# Substitutions in a Nanobody Paratope Facing a Response Regulator

The target was a response regulator, a member of a family of signalling proteins best known from bacteria; the sequence shown may be a single domain of it. The site posed a mixed chemical problem. Target helices offered a greasy patch (L18, V19, M21, L22, M26) bordered by acidic D29 and E109, while nearby loops added K105, P106, F107 and T108. A binder therefore had to bury nonpolar surface without leaving charged or polar groups poorly matched.

The binder was a nanobody, which reached the site mainly through its second and third complementarity-determining regions (CDR2 and CDR3). All structures and binding outcomes described here were computed, not measured in an experiment. Residues are numbered sequentially along each chain as shown, not by an antibody scheme.

Target sequence: MTTGLDGCRVLVVEDESLVAMLLETMLEDMGCTPVGPIGTVDEALEVIAADPGLDAALLDVNVAGRVVFPVASALAERNVPFLFSTGYGEGGLPDDWRGRPTIQKPFTEATVREALQKTLGISLA

Starting nanobody, the first parent sequence: QVKLEESGGGLVQAGGSLRLSCAASERTSSIRQMAWFRQAPGAEREFVAVIYLRLGITYYADSVKGRFTISRDNAKVTVYLQMNNLKREDTAVYFCAVALEYVVGFAPELADYWGQGTQVTVSS

Predicted starting complex, target first:
């Protein structure tokens, strides 16, 4: 299977254990290496500071009662591409993050794959 | 195409138990998850329980946690729903559903195949 994602190290920031487990499994099926899953903003920041080899990240907008945007800022400073995951019926992103790739729950493995390919600039054609 | 056959419904007294079965066709190697949904008269289908077949992980709606158990027969491609301590609000048609890929969320529109349903009626 040629997705363009083999060996891609993807940080997952998600506090719901079932969702985190499914995302980890989806990423592994795509040939990615999941980093985490990480359930808090503070721990995510520590991982970003310590891990020089992150290729991408998937960020749930609300993590353990906090918005994830400090994590997004840290990734942007390192030029690590990322996408957001939003919950059921959640509104849009703040102006600073508007236009970033986003997927909304509920979603499938194909949704995650396509969003990650878009985030990394991988051409499907 | 996956065909699903539910059985095990019926009439039961409140506090009683029932065990539902859902047998998938022998073309099941691509199935990632199987779930139970239910629909009371005049209501939308609501999620009850799911099993992620390859992972062996289960998940339940809050309204049934601790009372219902979803499981799988390792010798057959059959999924069960053991329903204990049944309440009148559990009365519904119970539907088996299949997804051919992992799904985050439990929306009915993301199921690929549905069974025809089996009636569960809980009396006083």
């Amino acid at each position: 299977m040629t997705t363009g994602l083999d060996g891609c190290r993807v940080l997952v920031v998600e506090d719901e254990s079932l969702v985190a487990m499914l995302l980890e499994t989806m990423l592994e099926d795509m040939g990615c290496t999941p980093v985490g899953p990480i359930g808090t903003v503070d721990e995510a920041l520590e991982v970003i500071a310590a891990d020089p080899g992150l290729d991408a990240a998937l960020l749930d907008v609300n993590v353990a009662g906090r918005v994830v945007f400090p994590v997004a800022s840290a990734l942007a400073e390192r030029n690590v591409p990322f996408l957001f995951s939003t919950g059921y019926g959640e509104g849009g992103l703040p102006d600073d993050w508007r236009g970033r790739p986003t997927i909304q729950k509920p979603f499938t493995e194909a949704t995650v794959r396509e969003a990650l390919q878009k985030t990394l600039g991988i051409s499907l054609a | 195409q996956v065909k699903l056959e539910e059985s095990g419904g019926g009439l039961v007294q409140a506090g009683g138990s029932l065990r539902l079965s859902c047998a998938a066709s022998e073309r099941t190697s691509s199935i990632r998850q199987m779930a139970w949904f239910r629909q009371a008269p005049g209501a939308e289908r609501e999620f009850v329980a799911v099993i992620y077949l390859r992972l062996g992980i289960t998940y339940y709606a809050d309204s049934v946690k601790g009372r219902f158990t979803i499981s799988r027969d390792n010798a057959k491609v059959t999924v069960y729903l053991q329903m204990n301590n049944l309440k009148r609000e559990d009365t519904a048609v119970y539907f088996c559903a299949v997804a051919l890929e992992y799904v985050v969320g439990f929306a009915p529109e993301l199921a690929d195949y549905w069974g025809q349903g089996t009636q569960v009626t809980v009396s006083s």

## 1. V104→R

The first candidate carried a single CDR3 substitution, V104→R. It was much less likely to bind, by the model, and the parent sequence was retained. V104 had packed against target residues V19, L22, K105 and F107, and its backbone hydrogen-bonded with that of F107. With R104 the model settled on no reliable placement, so no new contacts could be read. A likely reason is that arginine brought positive charge into a largely nonpolar pocket that also contained the target's K105.

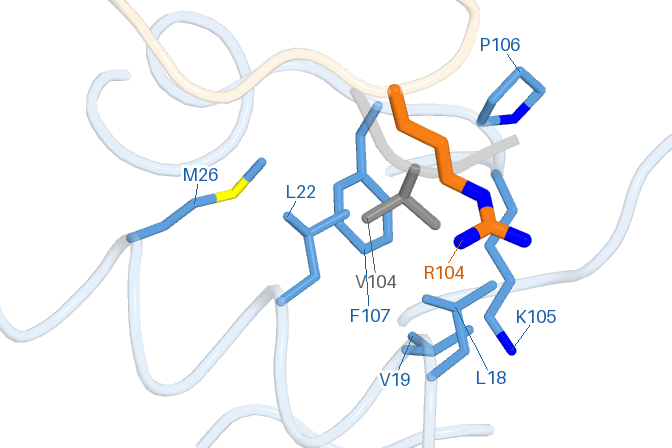
V104→R near target residues L18, V19, L22, M26, K105, P106 and F107, with the old side chain in gray, the new one in orange and the target in blue. Throughout, dashed lines are the polar contacts of just the one model drawn; the text goes by what most predictions agree on, which may be fewer bonds.

## 2. A107→P and P108→A

Two neighbouring CDR3 residues were changed together, A107→P and P108→A. The pair was predicted to be very harmful, and the parent sequence stood. A107 had packed on the target's P106, whereas P108 had made no steady contact. The model gave no trustworthy pose for the variant. Moving a proline along the loop may have altered its shape, but the pair could not show which substitution mattered.

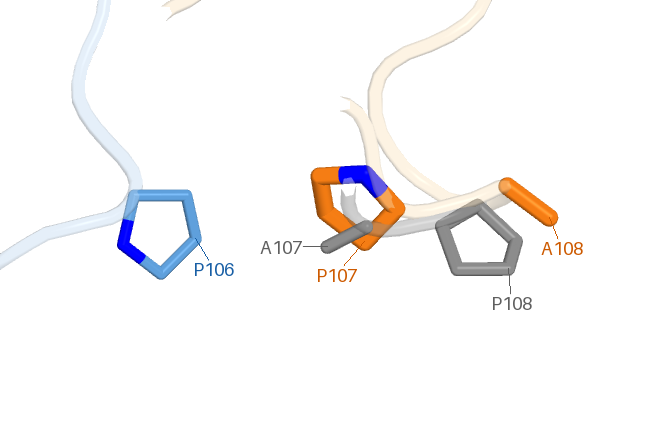
A107→P and P108→A beside target residue P106.

## 3. V103→R and L110→I

This candidate combined V103→R with L110→I, both in CDR3. By the model it was far less likely to bind, so neither substitution was kept. V103 had only grazed the target's L22, M26, F107 and T108, while L110 had packed on P106 and T108. Neither new side chain could be placed with confidence. Arginine's charge and length may have suited the mostly nonpolar surroundings of position 103 poorly; the share due to I110 remained unknown.

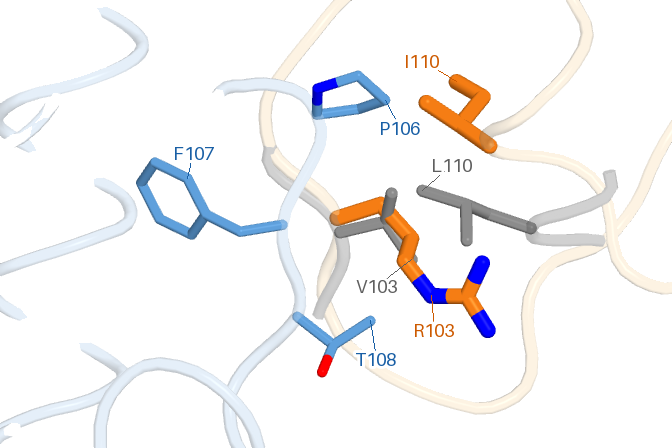
V103→R and L110→I near target residues P106, F107 and T108.

## 4. Y52→G

In CDR2, Y52→G was tried alone. The prediction was strongly harmful, and the parent sequence did not change. Y52 had packed against L18 and L22 on the target helix. Glycine has no side chain with which to replace that nonpolar contact, which probably explains much of the loss, although the variant's own pose was too uncertain to inspect.

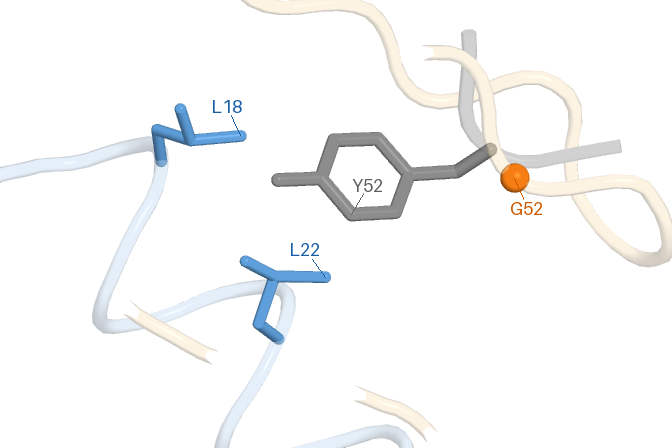
Y52→G facing target residues L18 and L22.

## 5. E101→Y

The next candidate replaced an acidic CDR3 residue, E101→Y. It too was much less likely to bind, by the model, and was set aside. E101 had packed on the target's T108, and its side chain had hydrogen-bonded to the backbone of A110. No dependable pose emerged for Y101. Tyrosine is bulkier and lacks the carboxylate, so the loss of that polar contact is a plausible cause.

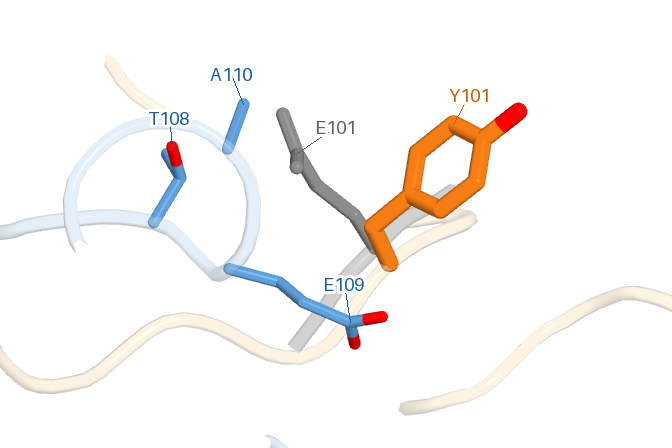
E101→Y near target residues T108, E109 and A110.

## 6. Y52→L and Y102→K

Here Y52→L in CDR2 was joined to Y102→K in CDR3. The combination was predicted to be severely harmful, leaving the parent sequence as before. Y52 had packed on L18 and L22; Y102 had packed on L22, T25 and M26, with a backbone-to-backbone hydrogen bond to E109. The new contacts could not be modelled reliably. The pair removed two aromatic rings from the interface, a possible reason, but the separate effects were not resolved.

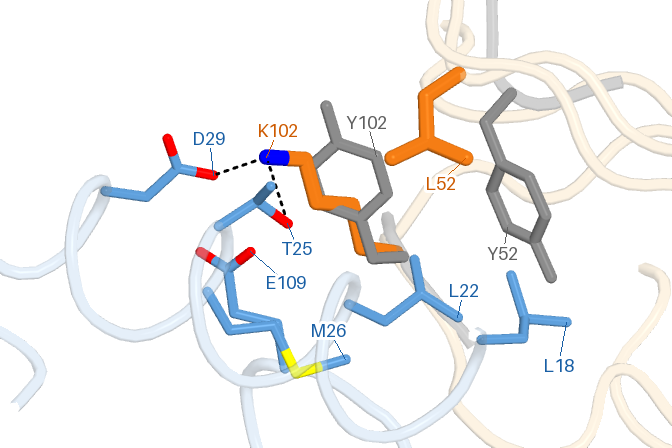
Y52→L and Y102→K near target residues L18, L22, T25, M26, D29 and E109.

## 7. V103→T

Position 103 was revisited with V103→T alone. This candidate was more likely to bind, by the model, and became the new parent sequence. Like V103 before it, T103 only brushed L22, M26, F107 and T108 on the target. The contacts therefore did not explain the gain. Threonine is close to valine in size but more polar, which may have suited a site at the margin of the contact.

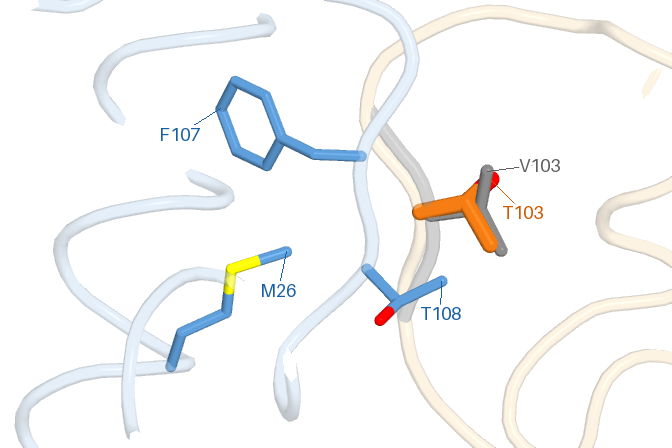
V103→T near target residues M26, F107 and T108.

## 8. V104→P and A107→I

Two CDR3 substitutions, V104→P and A107→I, were then added to the T103 parent. Together they were predicted to be very harmful and were not carried forward. V104 had packed among V19, L22, K105 and F107, with a backbone-to-backbone hydrogen bond to F107; A107 had packed on P106. The variant's pose was not reliable. Proline's restricted backbone may have disturbed the pairing with F107, though I107 could also have contributed.

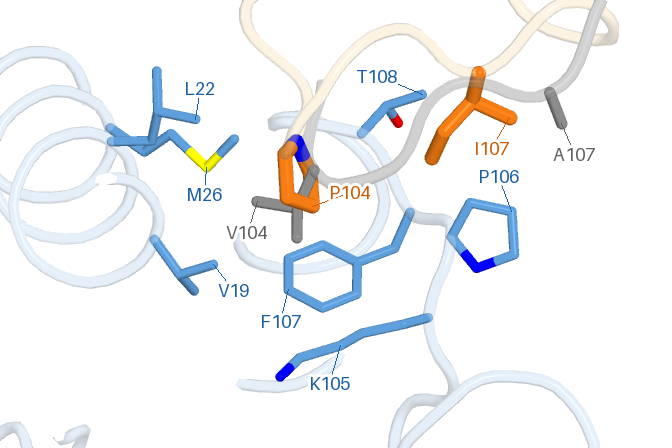
V104→P and A107→I, laid onto the earlier design's pose, near target residues V19, L22, M26, K105, P106, F107 and T108.

## 9. L110→F

L110→F was tested by itself and was predicted to be harmless, with essentially no change in expected binding. The parent sequence kept L110. In that parent, L110 had packed on the target's P106; F110 also reached F107 and T108. Elsewhere, E101 gained contact with E109 and T103 with T108, but A107 lost its contact with P106. That loss may have offset the wider aromatic contact.

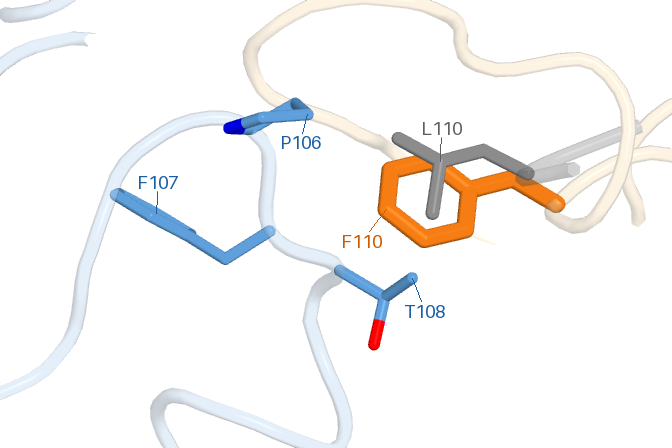
L110→F near target residues P106, F107 and T108.

## 10. Y52→K and V104→I

This candidate paired Y52→K in CDR2 with V104→I in CDR3. It was much less likely to bind, by the model, and the parent sequence remained in place. Y52 had packed on L18 and L22, while V104 had packed among V19, L22, K105 and F107, its backbone bonded to that of F107. Neither replacement had a trustworthy modelled position. A charged lysine was a poor chemical match for two leucines, a likely contributor, but the result did not isolate the effect of I104.

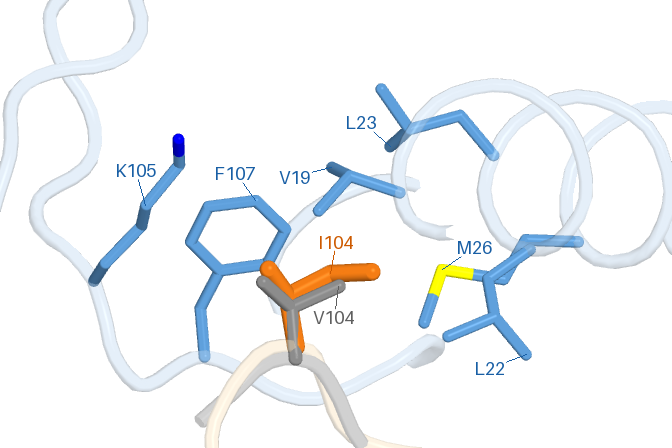
V104→I near target residues V19, L22, L23, M26, K105 and F107.

## 11. Y102→W and A107→P

Y102→W and A107→P were introduced together in CDR3. The pair was predicted to be helpful, and both substitutions entered the parent sequence. Y102 had packed on L22, T25 and M26. W102 kept T25 and M26, exchanged L22 for E109, and added a hydrogen bond to D29, while the backbone bond with E109 persisted. P107 still packed on P106, as A107 had; nearby, L110 shifted from P106 to T108. Tryptophan's large ring, able to pack and to hydrogen-bond, may have helped, but the credit could not be divided.

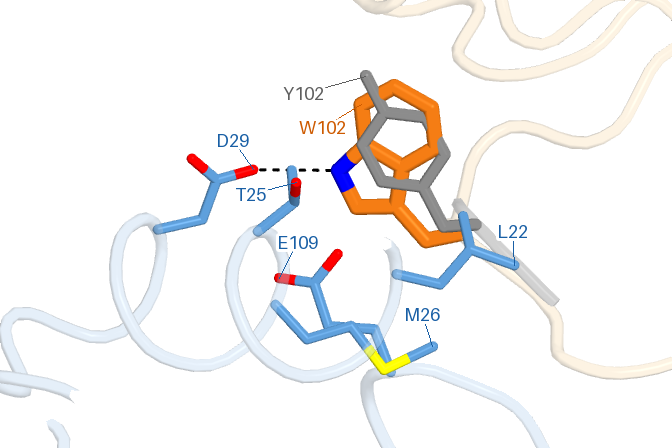
Y102→W near target residues L22, T25, M26, D29 and E109.

## 12. V104→F

V104→F was made alone on the new parent. It was predicted to be very harmful and was discarded. Yet F104 kept every listed contact of V104, with V19, L22, K105 and F107, retained the backbone bond with F107, and added L18. The contacts thus did not account for the outcome; crowding by the larger side chain is one possibility.

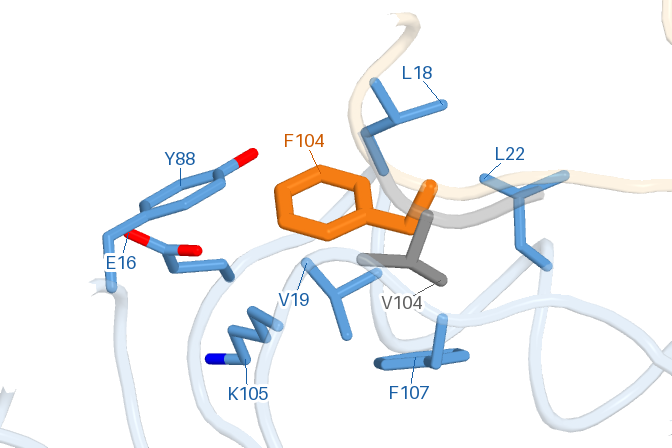
V104→F near target residues E16, L18, V19, L22, Y88, K105 and F107.

## 13. Y52→F and I57→W

Two CDR2 substitutions, Y52→F and I57→W, came next. By the model, the candidate was far less likely to bind, and the parent sequence survived. F52 still packed on L18 and L22. W57 extended I57's contact with M21 to L18 and L22, and W102 also gained L22. More nonpolar contact had not brought a better prediction. The bulk of W57 may have strained the fit, but the pair left this unsettled.

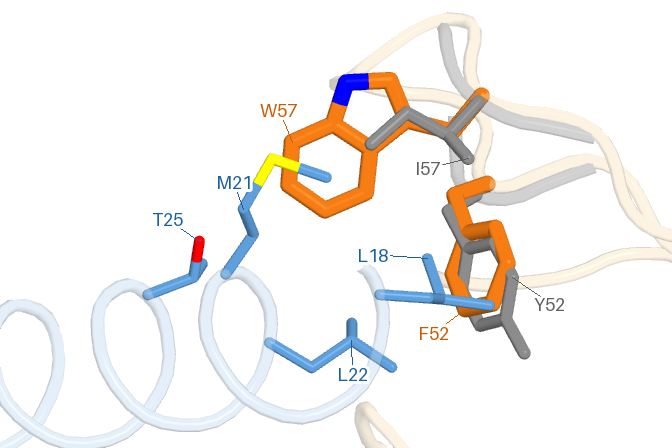
Y52→F and I57→W near target residues L18, M21, L22 and T25.

## 14. Y59→L

Also in CDR2, Y59→L was tried alone. The prediction was again strongly harmful, so Y59 stayed. Both Y59 and L59 packed on the target's L18. Around them, I57 gained contact with L18 as Y52 lost it. That lost contact may have mattered, but the exchange was too even to explain so large a drop.

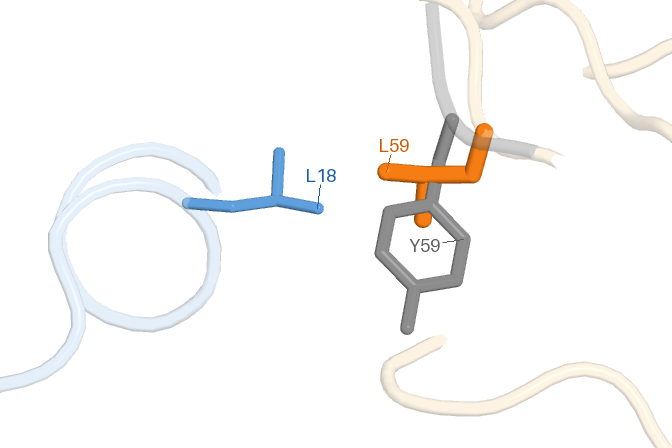
Y59→L beside target residue L18.

## 15. Y59→T and L110→F

The same CDR2 position was changed again, Y59→T, this time with L110→F in CDR3. The candidate was more likely to bind, by the model, and became the parent sequence. T59 merely skimmed L18, which Y59 had packed against, while I57 gained contact with it. F110 packed on P106, F107 and T108, where L110 had reached only T108. The broader aromatic contact may have compensated for the smaller residue at 59, though the two effects were not separated.

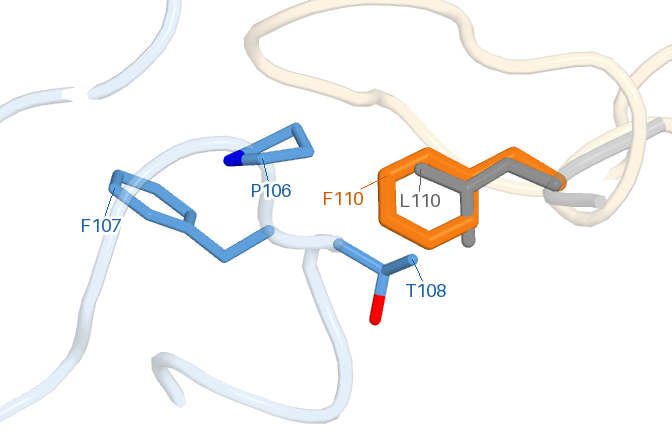
L110→F near target residues P106, F107 and T108.

## 16. R32→T and L55→Y

This candidate joined R32→T in CDR1 to L55→Y in CDR2. It was predicted to be very harmful, and the parent sequence was left intact. R32 had lightly touched D29 and E109, and T32 made no steady contact. L55 had brushed L22 and T25; Y55 packed on M21 and hydrogen-bonded to T25. Losing a positive charge beside two acidic residues may have outweighed those gains, but the pair did not prove it.

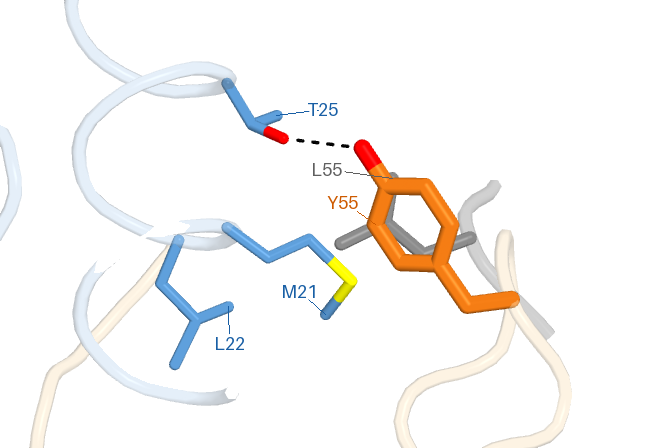
L55→Y near target residues M21, L22 and T25.

## The final design and what the site favored

The overall best design was the parent sequence from candidate 15, carrying Y59→T, Y102→W, V103→T, A107→P and L110→F. It was predicted to be far more likely to bind than the starting nanobody, with a confidently modelled interface.

Final nanobody: QVKLEESGGGLVQAGGSLRLSCAASERTSSIRQMAWFRQAPGAEREFVAVIYLRLGITTYADSVKGRFTISRDNAKVTVYLQMNNLKREDTAVYFCAVALEWTVGFPPEFADYWGQGTQVTVSS

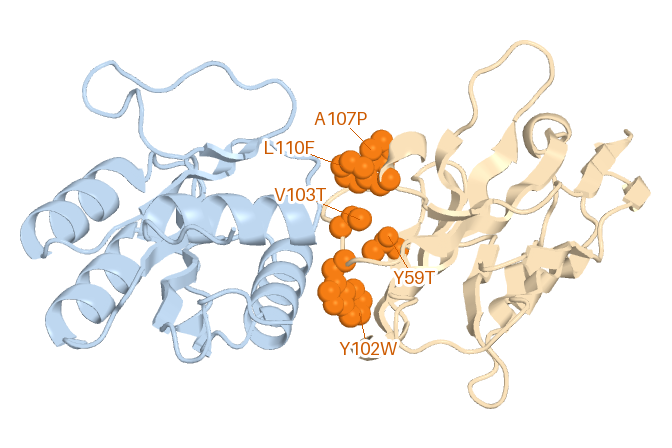
The whole final complex, with the target in pale blue, the binder in pale orange and the side chains that differ from the start as orange spheres.

The predictions favored valine at 104, a compact nonpolar residue that met V19, L22, K105 and F107; arginine and phenylalanine were each harmful there alone, and proline and isoleucine appeared only in harmful pairs. They also favored tyrosine at 52 against L18 and L22: glycine was harmful alone, and leucine, lysine and phenylalanine appeared only in harmful pairs. At 101, glutamate was preferred to tyrosine, consistent with its side-chain hydrogen bond to the backbone of A110.

Aromatic residues looked promising at 102, near T25, M26, D29 and E109, and at 110, near P106, F107 and T108. The support was qualified: W102 was tried only alongside P107, and F110 was neutral alone but part of a helpful pair later. Proline at 107 was acceptable beside W102, although it had also appeared in a harmful pair with A108.

At the margins, threonine was favored at 103, and at 59 it was tolerated with F110, whereas leucine at 59 was harmful. R54, which formed a salt bridge with D29 in both the starting and final models, was never varied, so keeping it is a reasonable inference rather than a tested lesson. What the predictions advised against was positive charge in the nonpolar pocket and added bulk at 104, even when the contacts looked richer.